A binder for this site has to cover exposed nonpolar side chains, mostly on helices, while accommodating the many charged residues around them. The target is a Bacteroidota sensor of an ECF-type sigma factor, possibly a single domain of it, and the binder is a 75-residue minibinder with three helices. All structures and binding effects described here are computed predictions, not measurements.

Target sequence: MKKTLIFGLLLSTAAVIAQPKMGDRAELEKKKEKIEAIKMAYLTDELEFTVAESQAFWPVYNELQNKEQELREQQRTSLKKLSGDEPSGKEVEKMLYSFADTHIAIEELRKSYLDDFIEVIGAKKTAQLLRAEKEFGRRMMERMTGTDRPRDRGHGPGPNGGRPMR

Starting binder: DDDDDEIIKLFRLLKILKRFIKRFKRKIKEGGPSDEDIEILKFLIERFIYIAERVFHYFNIDFDDDDVEEFIRKF

Computed backbone of the complex, before any changes:
Amino acid sequence: MKKTLIFGLLLSTAAVIAQPKMGDRAELEKKKEKIEAIKMAYLTDELEFTVAESQAFWPVYNELQNKEQELREQQRTSLKKLSGDEPSGKEVEKMLYSFADTHIAIEELRKSYLDDFIEVIGAKKTAQLLRAEKEFGRRMMERMTGTDRPRDRGHGPGPNGGRPMR
Amino acid sequence: DDDDDEIIKLFRLLKILKRFIKRFKRKIKEGGPSDEDIEILKFLIERFIYIAERVFHYFNIDFDDDDVEEFIRKF
Repeated sequence: MKKTLIFGLLLSTAAVIAQPKMGDRAELEKKKEKIEAIKMAYLTDELEFTVAESQAFWPVYNELQNKEQELREQQRTSLKKLSGDEPSGKEVEKMLYSFADTHIAIEELRKSYLDDFIEVIGAKKTAQLLRAEKEFGRRMMERMTGTDRPRDRGHGPGPNGGRPMR
Repeated sequence: DDDDDEIIKLFRLLKILKRFIKRFKRKIKEGGPSDEDIEILKFLIERFIYIAERVFHYFNIDFDDDDVEEFIRKF
């Protein structure tokens, strides 16, 4: 069976899944709260926040996160209005620009917050934040795919790492 | 609310796809994997990761298309 047929059959099966119930939405909200807590603990530990840094950082970070979510929600809502199952060529063209426009808007939003982050945690920890976010995403994907491995104890200061900043 | 319902459906799809991938891996391991079997497996995993990326965005987990390509290369 060809790759396209296998994937298409799986998507067709999902399309007949019954509408989510209230219990499903409550479980989703609980999962969202749990992931937010895990991410908060991860970033705090990884960036070694002081109490002062933590108090100043989280309001800024949460504001950015909420604005990113708003942009993604606007994109999803806009795309739903275009078509159902078989979009026209013109609608597909609009979808392509919408994805690109949303990506640009999110990167511009992140850039617009750099000064705020640098003010509250400094440039070094702001750069570490960007790396820590990518590492967190990679770790979460490894857990979801079942490919996570124990960490290698061999990493330490490398040529790029140099001395930890104090 | 409609976004919540979509994410729930995507989680259901990811569970089904993960189970299918696991069964496929077991089947080709028993028969000795061919190059074609490995390519099919990579395609299935690639589709799983792209769907998971959409779920990650709902949870504010930073994992974009570049991360997907890098993850797949390492797989």

Mutations are always in the binder. Each variant is made from and compared with the current lead, initially the starting binder.

## Variant 1

Arg47→Phe and Phe48→Ile change helix 2, and Asn60→Ser the following loop. Arg47 has no lasting contact, Phe48 rests on target Met144 and Thr145, and Asn60 meets target Gln65 and hydrogen-bonds to Gln69 and, through its backbone, Lys39. The set is predicted to be highly deleterious. The binder cannot be placed reliably, so contacts offer no explanation.

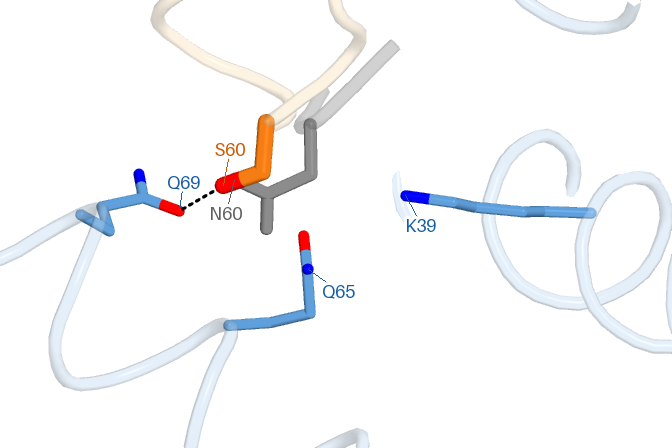
Asn60→Ser, with the old side chain gray, the new one orange, and target Lys39, Gln65 and Gln69 blue. Dashes in these pictures mark polar contacts in a single prediction; a bond that most other predictions lack is treated as absent in the text.

## Variant 2

Lys18→Ala and Arg19→Ala in helix 1 accompany Asn60→Gly. Lys18 hydrogen-bonds to the target's Met144 backbone, Arg19 has no regular partner, and Asn60 holds the two target glutamines. Predicted affinity is much lower. Ala18 only grazes target Thr145, and Gly60 keeps just the backbone bond to target Lys39. Losing the lysine's hydrogen bond may contribute, though no mutation is isolated.

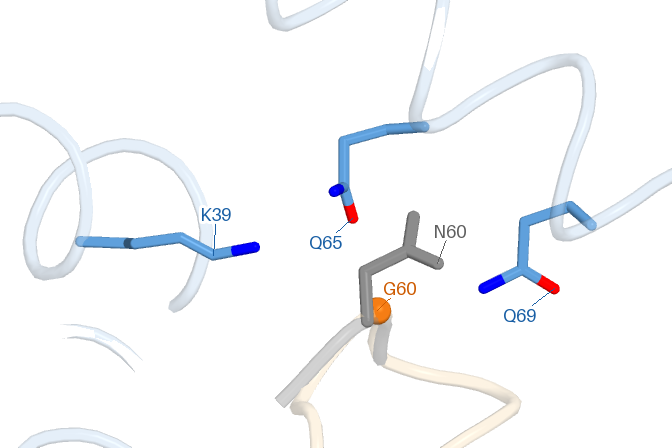
Asn60→Gly beside target Lys39, Gln65 and Gln69.

## Variant 3

Lys22→Met alters a noncontacting helix 1 position. Asp62→Arg replaces a loop residue that forms salt bridges with target Arg110 and Lys134 but lies near Glu133. The pair is predicted to be beneficial and is carried forward. Arg62 pairs with target Glu68 and Glu133, which may outweigh repulsion from Arg110. Binder Leu13, Ile16 and Phe56 also gain packing.

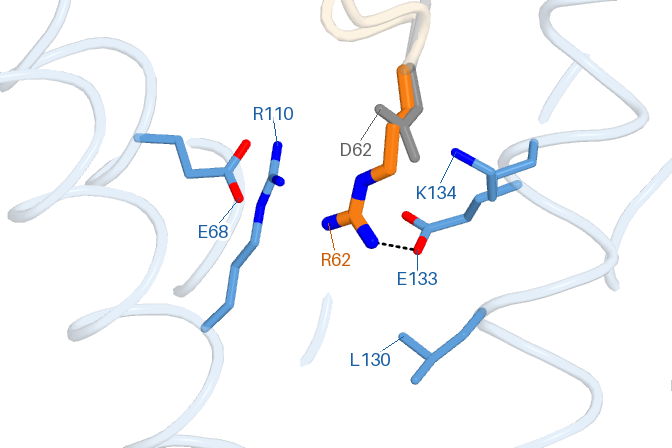
Asp62→Arg among target Glu68, Arg110, Glu133 and Lys134.

## Variant 4

Arg54→Glu reverses a helix 2 charge near target Arg76, while Asn60→Tyr replaces the amide bonded to target Gln69. The calculation strongly disfavors them. Glu54 finds no partner, Tyr60 touches both glutamines without that hydrogen bond, and helix 1 loses contacts with target Val16, Ala18 and Pro20. A bulky ring may fit this loop poorly.

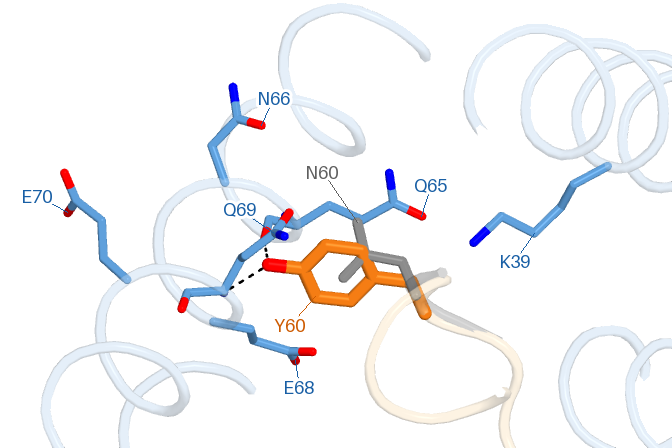
Asn60→Tyr near target Lys39, Gln65 and Gln69.

## Variant 5

Asp1→Ser and Phe75→Leu change the termini, alongside Asn60→Gly. Asp1 brushes target Arg25, Phe75 lies on target Thr147, and Asn60 engages target Lys39, Gln65 and Gln69. This variant is expected to be a stronger binder and becomes the current lead.

Ser1 has no stable contact, Leu75 skims Thr147, and Gly60 retains the backbone bond to Lys39. These contacts do not explain the gain, though glycine might relieve loop strain. Asn60→Gly also appears in variant 2, which casts suspicion on the alanines there.

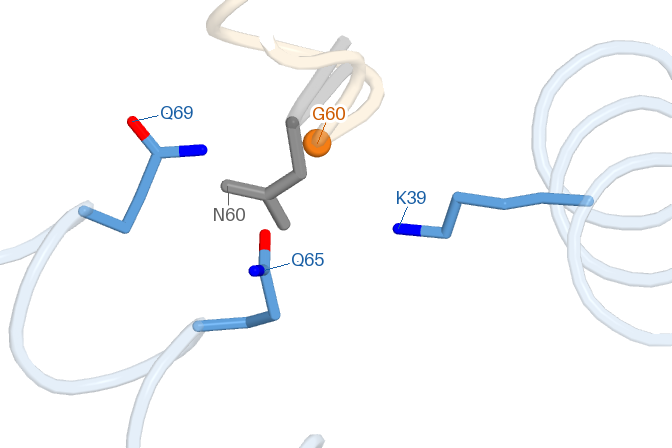
Asn60→Gly with target Lys39, Gln65 and Gln69.

## Variant 6

Asp3→Arg and Phe20→Gln in helix 1 join Ile72→Leu in helix 3. Asp3 pairs with target Arg76 but sits near Glu73, Phe20 touches target Leu5 and Gly8, and Ile72 has no partner. Predicted affinity is higher, and all three mutations are kept.

Arg3 forms a salt bridge with target Glu73 and a hydrogen bond with Gln69, despite nearby Lys32. Binder Asp2 and Glu6 take over pairing with target Arg76, while Gln20 and Leu72 make no lasting contact. Better charge matching is a plausible cause.

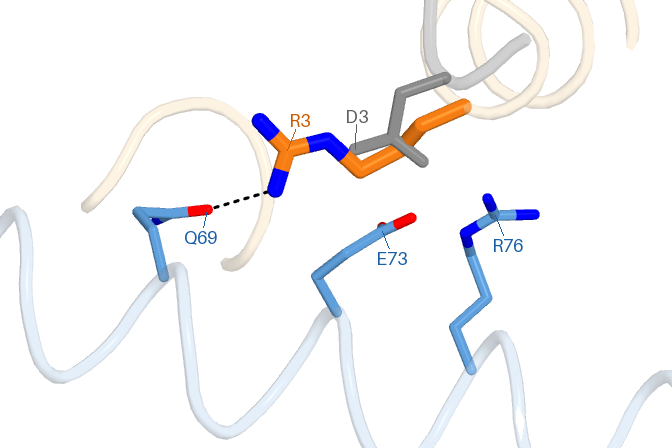
Asp3→Arg facing target Gln69, Glu73 and Arg76.

## Variant 7

The mutations are Lys9→Arg, Arg19→Ala and Ala52→Gly. Lys9 skims the target from Val16 to Pro20, Arg19 has no partner, and Ala52 in helix 2 nestles against target Met141 and Met144. The combination is predicted to be severely damaging. The binder sits differently, with Arg9 grazing target Gln19 and Gly52 disengaged. Glycine removes a packing methyl group and may also weaken the helix.

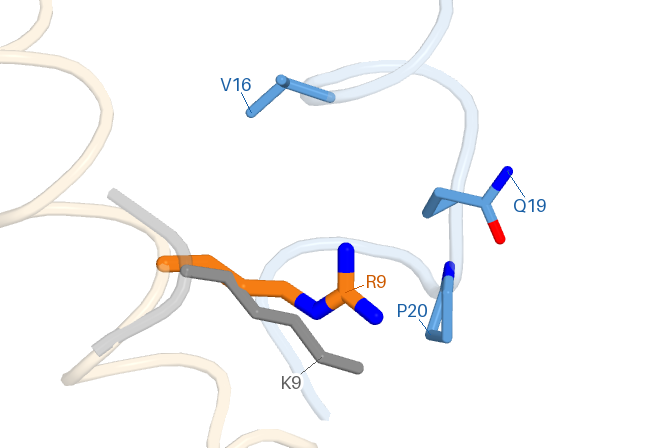
Lys9→Arg near target Val16, Gln19 and Pro20, with the old binder overlaid on the new pose.

## Variant 8

Lys18→Ala, Arg19→Ala and Lys29→Arg all lie in helix 1. Of the original residues, only Lys18 holds the target, at the Met144 backbone. A much weaker binder is expected. That hydrogen bond disappears, and binder Phe48, Ile49 and Ala52 lose methionine contacts. Together with variant 2, this suggests that Lys18, Arg19 or both help seat the binder.

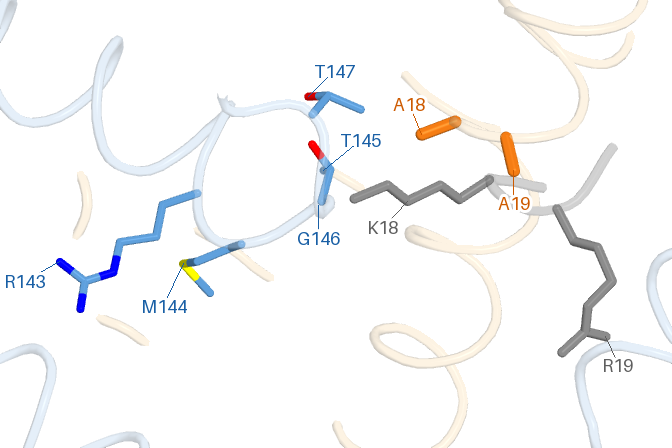
Lys18→Ala and Arg19→Ala beside target Met144, Thr145 and Thr147.

## Variant 9

Arg19→Ala and Lys29→Arg come with Lys74→Gly in helix 3, all at positions without persistent target contacts. Predicted affinity falls sharply. The new residues also lack partners, but the binder shifts, and its Arg12 and Lys18 lose bonds to the target backbone at Ala15 and Met144. The effect seems indirect, perhaps through helix stability or overall charge.

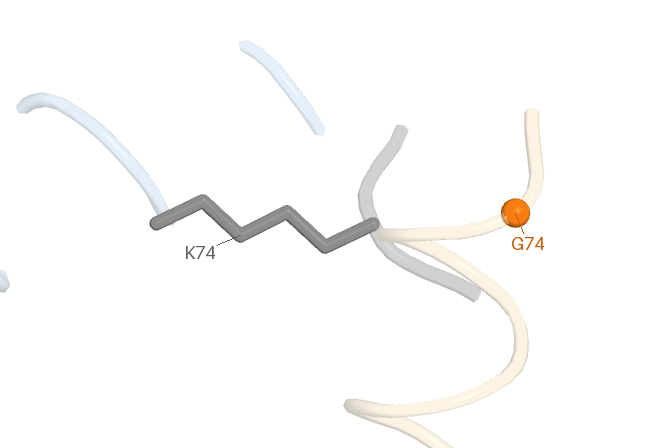
Lys74→Gly, with the old binder overlaid on the new pose and no target residue close enough to draw.

## Variant 10

Lys29→Arg, at a noncontacting position, is paired with Phe56→Met in helix 2, where the ring lies against target Met140, Met141 and Met144. The result is predicted to be roughly neutral, and the current lead stays. Arg29 has no partner, while Met56 reaches the same methionines plus target Gly137. A flexible nonpolar chain apparently can stand in for the ring.

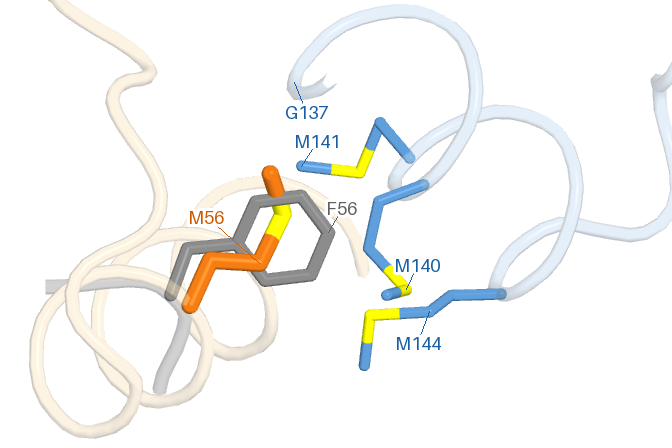
Phe56→Met against target Gly137, Met140, Met141 and Met144.

## Variant 11

This variant carries Asp4→Gln, Ile16→Val and Phe59→Tyr. Asp4 touches target Leu28, Ile16 brushes target Ser12 and Val16, and Phe59, ending helix 2, sits among target Leu28, Lys31, Lys32 and Ile35. It is heavily disfavored by the calculation. In an altered pose, Tyr59 keeps only Lys31 and Ile35, and the other two positions disengage. The added hydroxyl may be costly to bury.

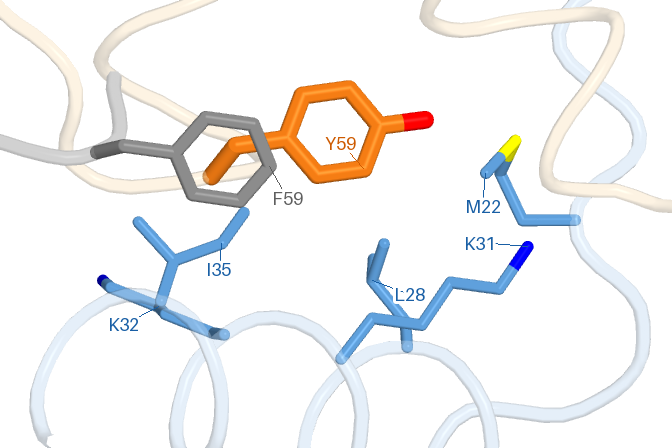
Phe59→Tyr among target Leu28, Lys31, Lys32 and Ile35.

## Variant 12

Asp2→His, Lys9→Met and Tyr58→Arg come together. Asp2 forms salt bridges with target Arg76 and Lys80, Lys9 skims the target's Val16 to Pro20 stretch, and Tyr58 in helix 2 covers target Leu28 and Lys32. Predicted affinity is lower. The binder repositions, with Met9 on Val16, His2 unpaired and Arg58 making only glancing contact. Lost salt bridges and ring packing probably outweigh the methionine's contribution.

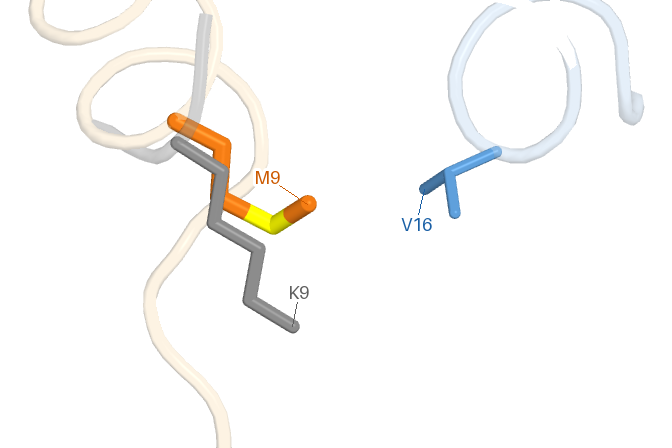
Lys9→Met beside target Val16, with the old binder overlaid on the new pose.

## Variant 13

Arg12→Glu and Leu13→Pro in helix 1 join Phe63→Trp in the loop. Arg12 pairs with target Asp24 and bonds to the Ala15 and Ala18 backbone. Leu13 touches target Val16, and Phe63 covers target Gly137, Arg138 and Met141. The set is predicted to be very damaging. The binder shifts, Glu12 and Pro13 lose those interactions, and Trp63 loses Arg138. Glutamate probably repels Asp24, and proline may disrupt the helix.

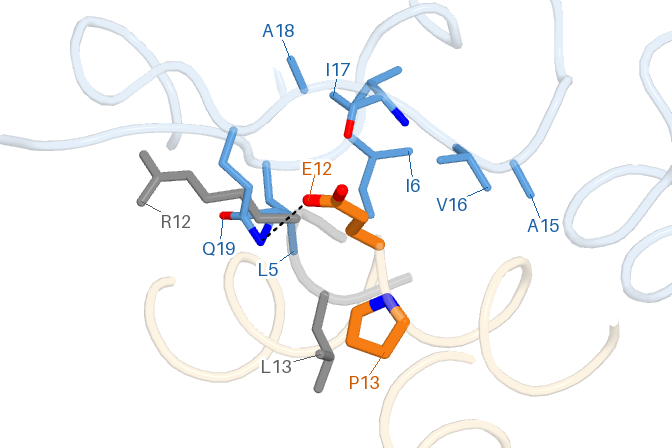
Arg12→Glu and Leu13→Pro near target Ala15, Val16, Ile17 and Ala18.

## Variant 14

Ile49→Thr, Ile61→Leu and Phe71→Tyr alter three nonpolar residues. Ile49 meets target Met141, Ile61 spans target Ile35, Phe136 and Met140, and Phe71 in helix 3 covers target Arg138, Met141, Glu142 and Thr145. Binding is expected to be far weaker. Thr49 disengages, Leu61 loses Ile35, and Tyr71 loses Arg138 but hydrogen-bonds to Thr145. That bond seemingly cannot offset the altered packing and the hydrogen bonds lost along helix 1.

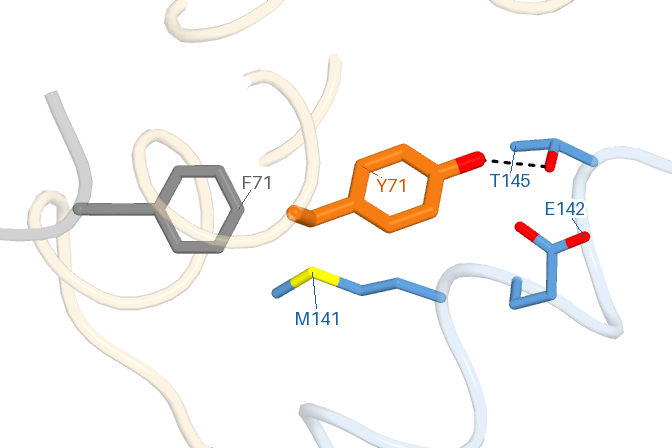
Phe71→Tyr by target Met141, Glu142 and Thr145, with the old binder overlaid on the new pose.

## Variant 15

Lys25→Glu, Phe48→Tyr and Leu75→Lys face one end of the site. Lys25 grazes target Thr145, Phe48 rests on target Met144 and Thr145, and Leu75 now lies against target Thr147. The calculation strongly disfavors this set. The pose shifts, leaving Glu25 unpaired, Tyr48 off Met144 and Lys75 scarcely reaching Thr147. Added polarity may suit this patch poorly.

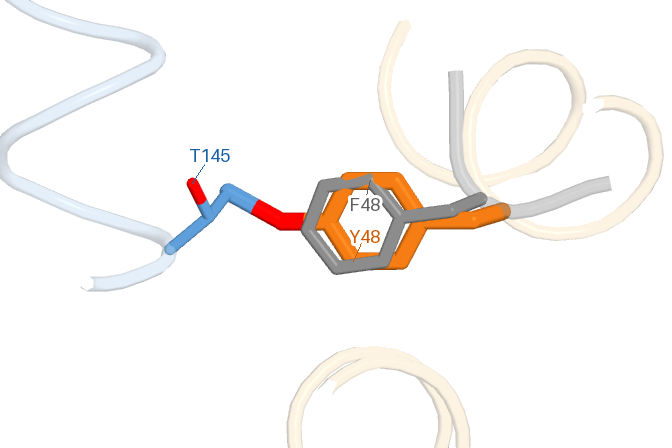
Phe48→Tyr beside target Thr145, with the old binder overlaid on the new pose.

## Variant 16

The mutations are Asp4→Glu, Phe11→Tyr and Arg62→Lys. Asp4 touches target Leu28, Phe11 covers target Leu28 and Lys31, and Arg62 lies against target Arg110 and Glu133. Together they are predicted to be deleterious. Glu4 keeps its contact, Lys62 forms a salt bridge with Glu133, and Tyr11 hydrogen-bonds to Lys31 but leaves Leu28. The polar gains may not repay the lost nonpolar packing.

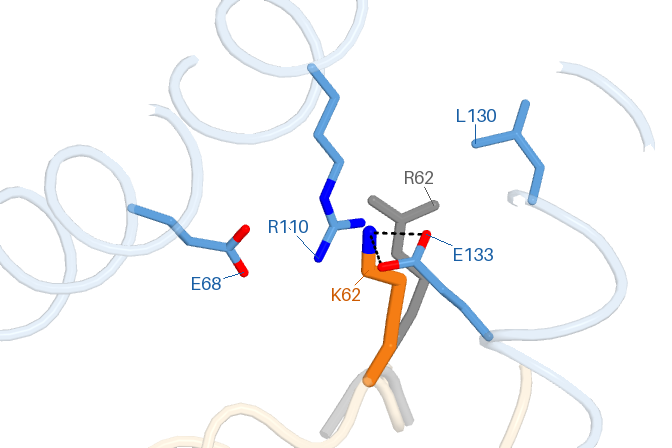
Arg62→Lys among target Glu68, Arg110, Leu130 and Glu133.

## Variant 17

Asp5→Gly and Glu6→Gln in helix 1 accompany Ile61→Tyr. Asp5 touches target Pro20 and pairs with Arg25, Glu6 pairs with target Arg76, and Ile61 fits between target Ile35, Phe136 and Met140. Predicted affinity is far lower. No dependable pose emerges, so lost salt bridges and crowding by tyrosine remain conjectures.

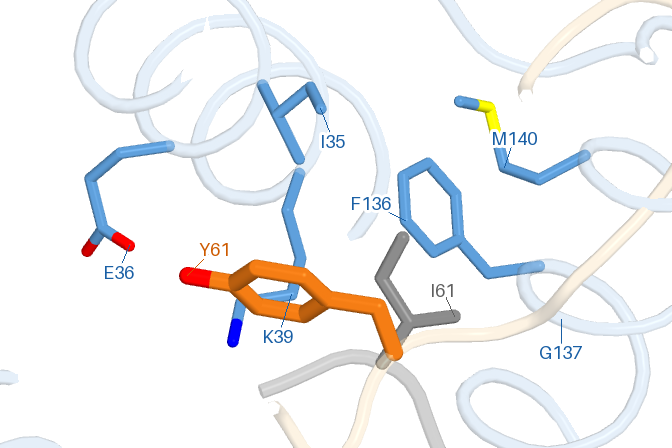
Ile61→Tyr near target Ile35, Phe136 and Met140, with the variant overlaid on the earlier pose.

## Variant 18

Ala52→Gly removes the methyl group facing target Met141 and Met144, and Lys74→Gly a side chain without a partner. The pair is predicted to be strongly deleterious. The binder adopts another pose, with neither glycine engaged. As in variants 7 and 9, glycine may loosen a helix, although neither mutation is tested alone.

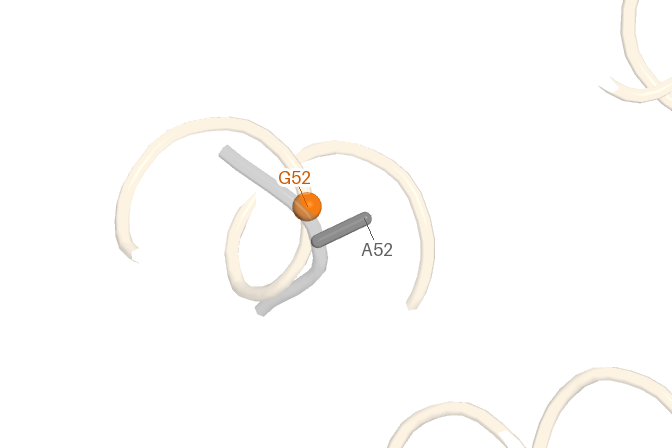
Ala52→Gly, with the old binder overlaid on the new pose and no target residue close enough to draw.

## What the target wants

The best design by prediction is variant 6, expected to bind far more strongly than the start. It carries Asp1→Ser, Asp3→Arg, Phe20→Gln, Lys22→Met, Asn60→Gly, Asp62→Arg, Ile72→Leu and Phe75→Leu.

Final binder: SDRDDEIIKLFRLLKILKRQIMRFKRKIKEGGPSDEDIEILKFLIERFIYIAERVFHYFGIRFDDDDVEEFLRKL

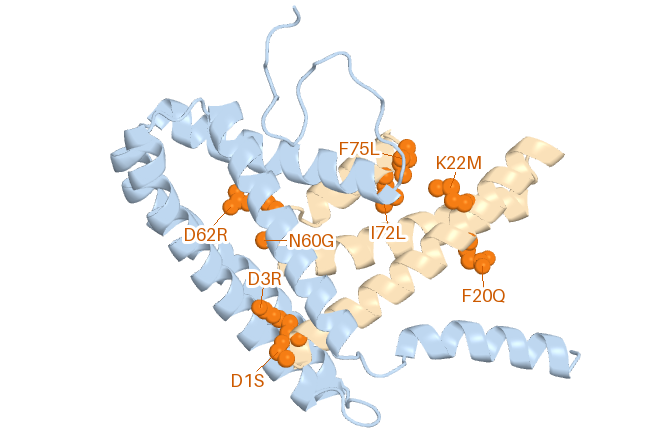
The final complex, with the target pale blue, the binder pale orange and side chains that differ from the start as orange spheres.

The predictions favor nonpolar coverage of two patches. Binder Phe11, Tyr58 and Phe59 cover the area around target Leu28. Binder Phe48, Ile49, Ala52, Phe56, Phe63 and Phe71 cover the methionine-rich helix, with methionine tolerated at position 56. Binder Ile61 links the patches.

Around them, the favored binder has arginine at positions 3, 12 and 62 near target Glu73, Asp24 and Glu133, respectively. It also has acidic residues at 2, 5 and 6 facing target arginines, Lys18 reaching the target backbone, and glycine at loop position 60.

The calculations disfavor sets that add hydroxyls to interface phenylalanines, put glycine or proline into helices, enlarge binder positions 60 or 61, or trim binder Lys18 or Arg19 to alanine. Because mutations come in groups, these preferences for individual positions remain inferences.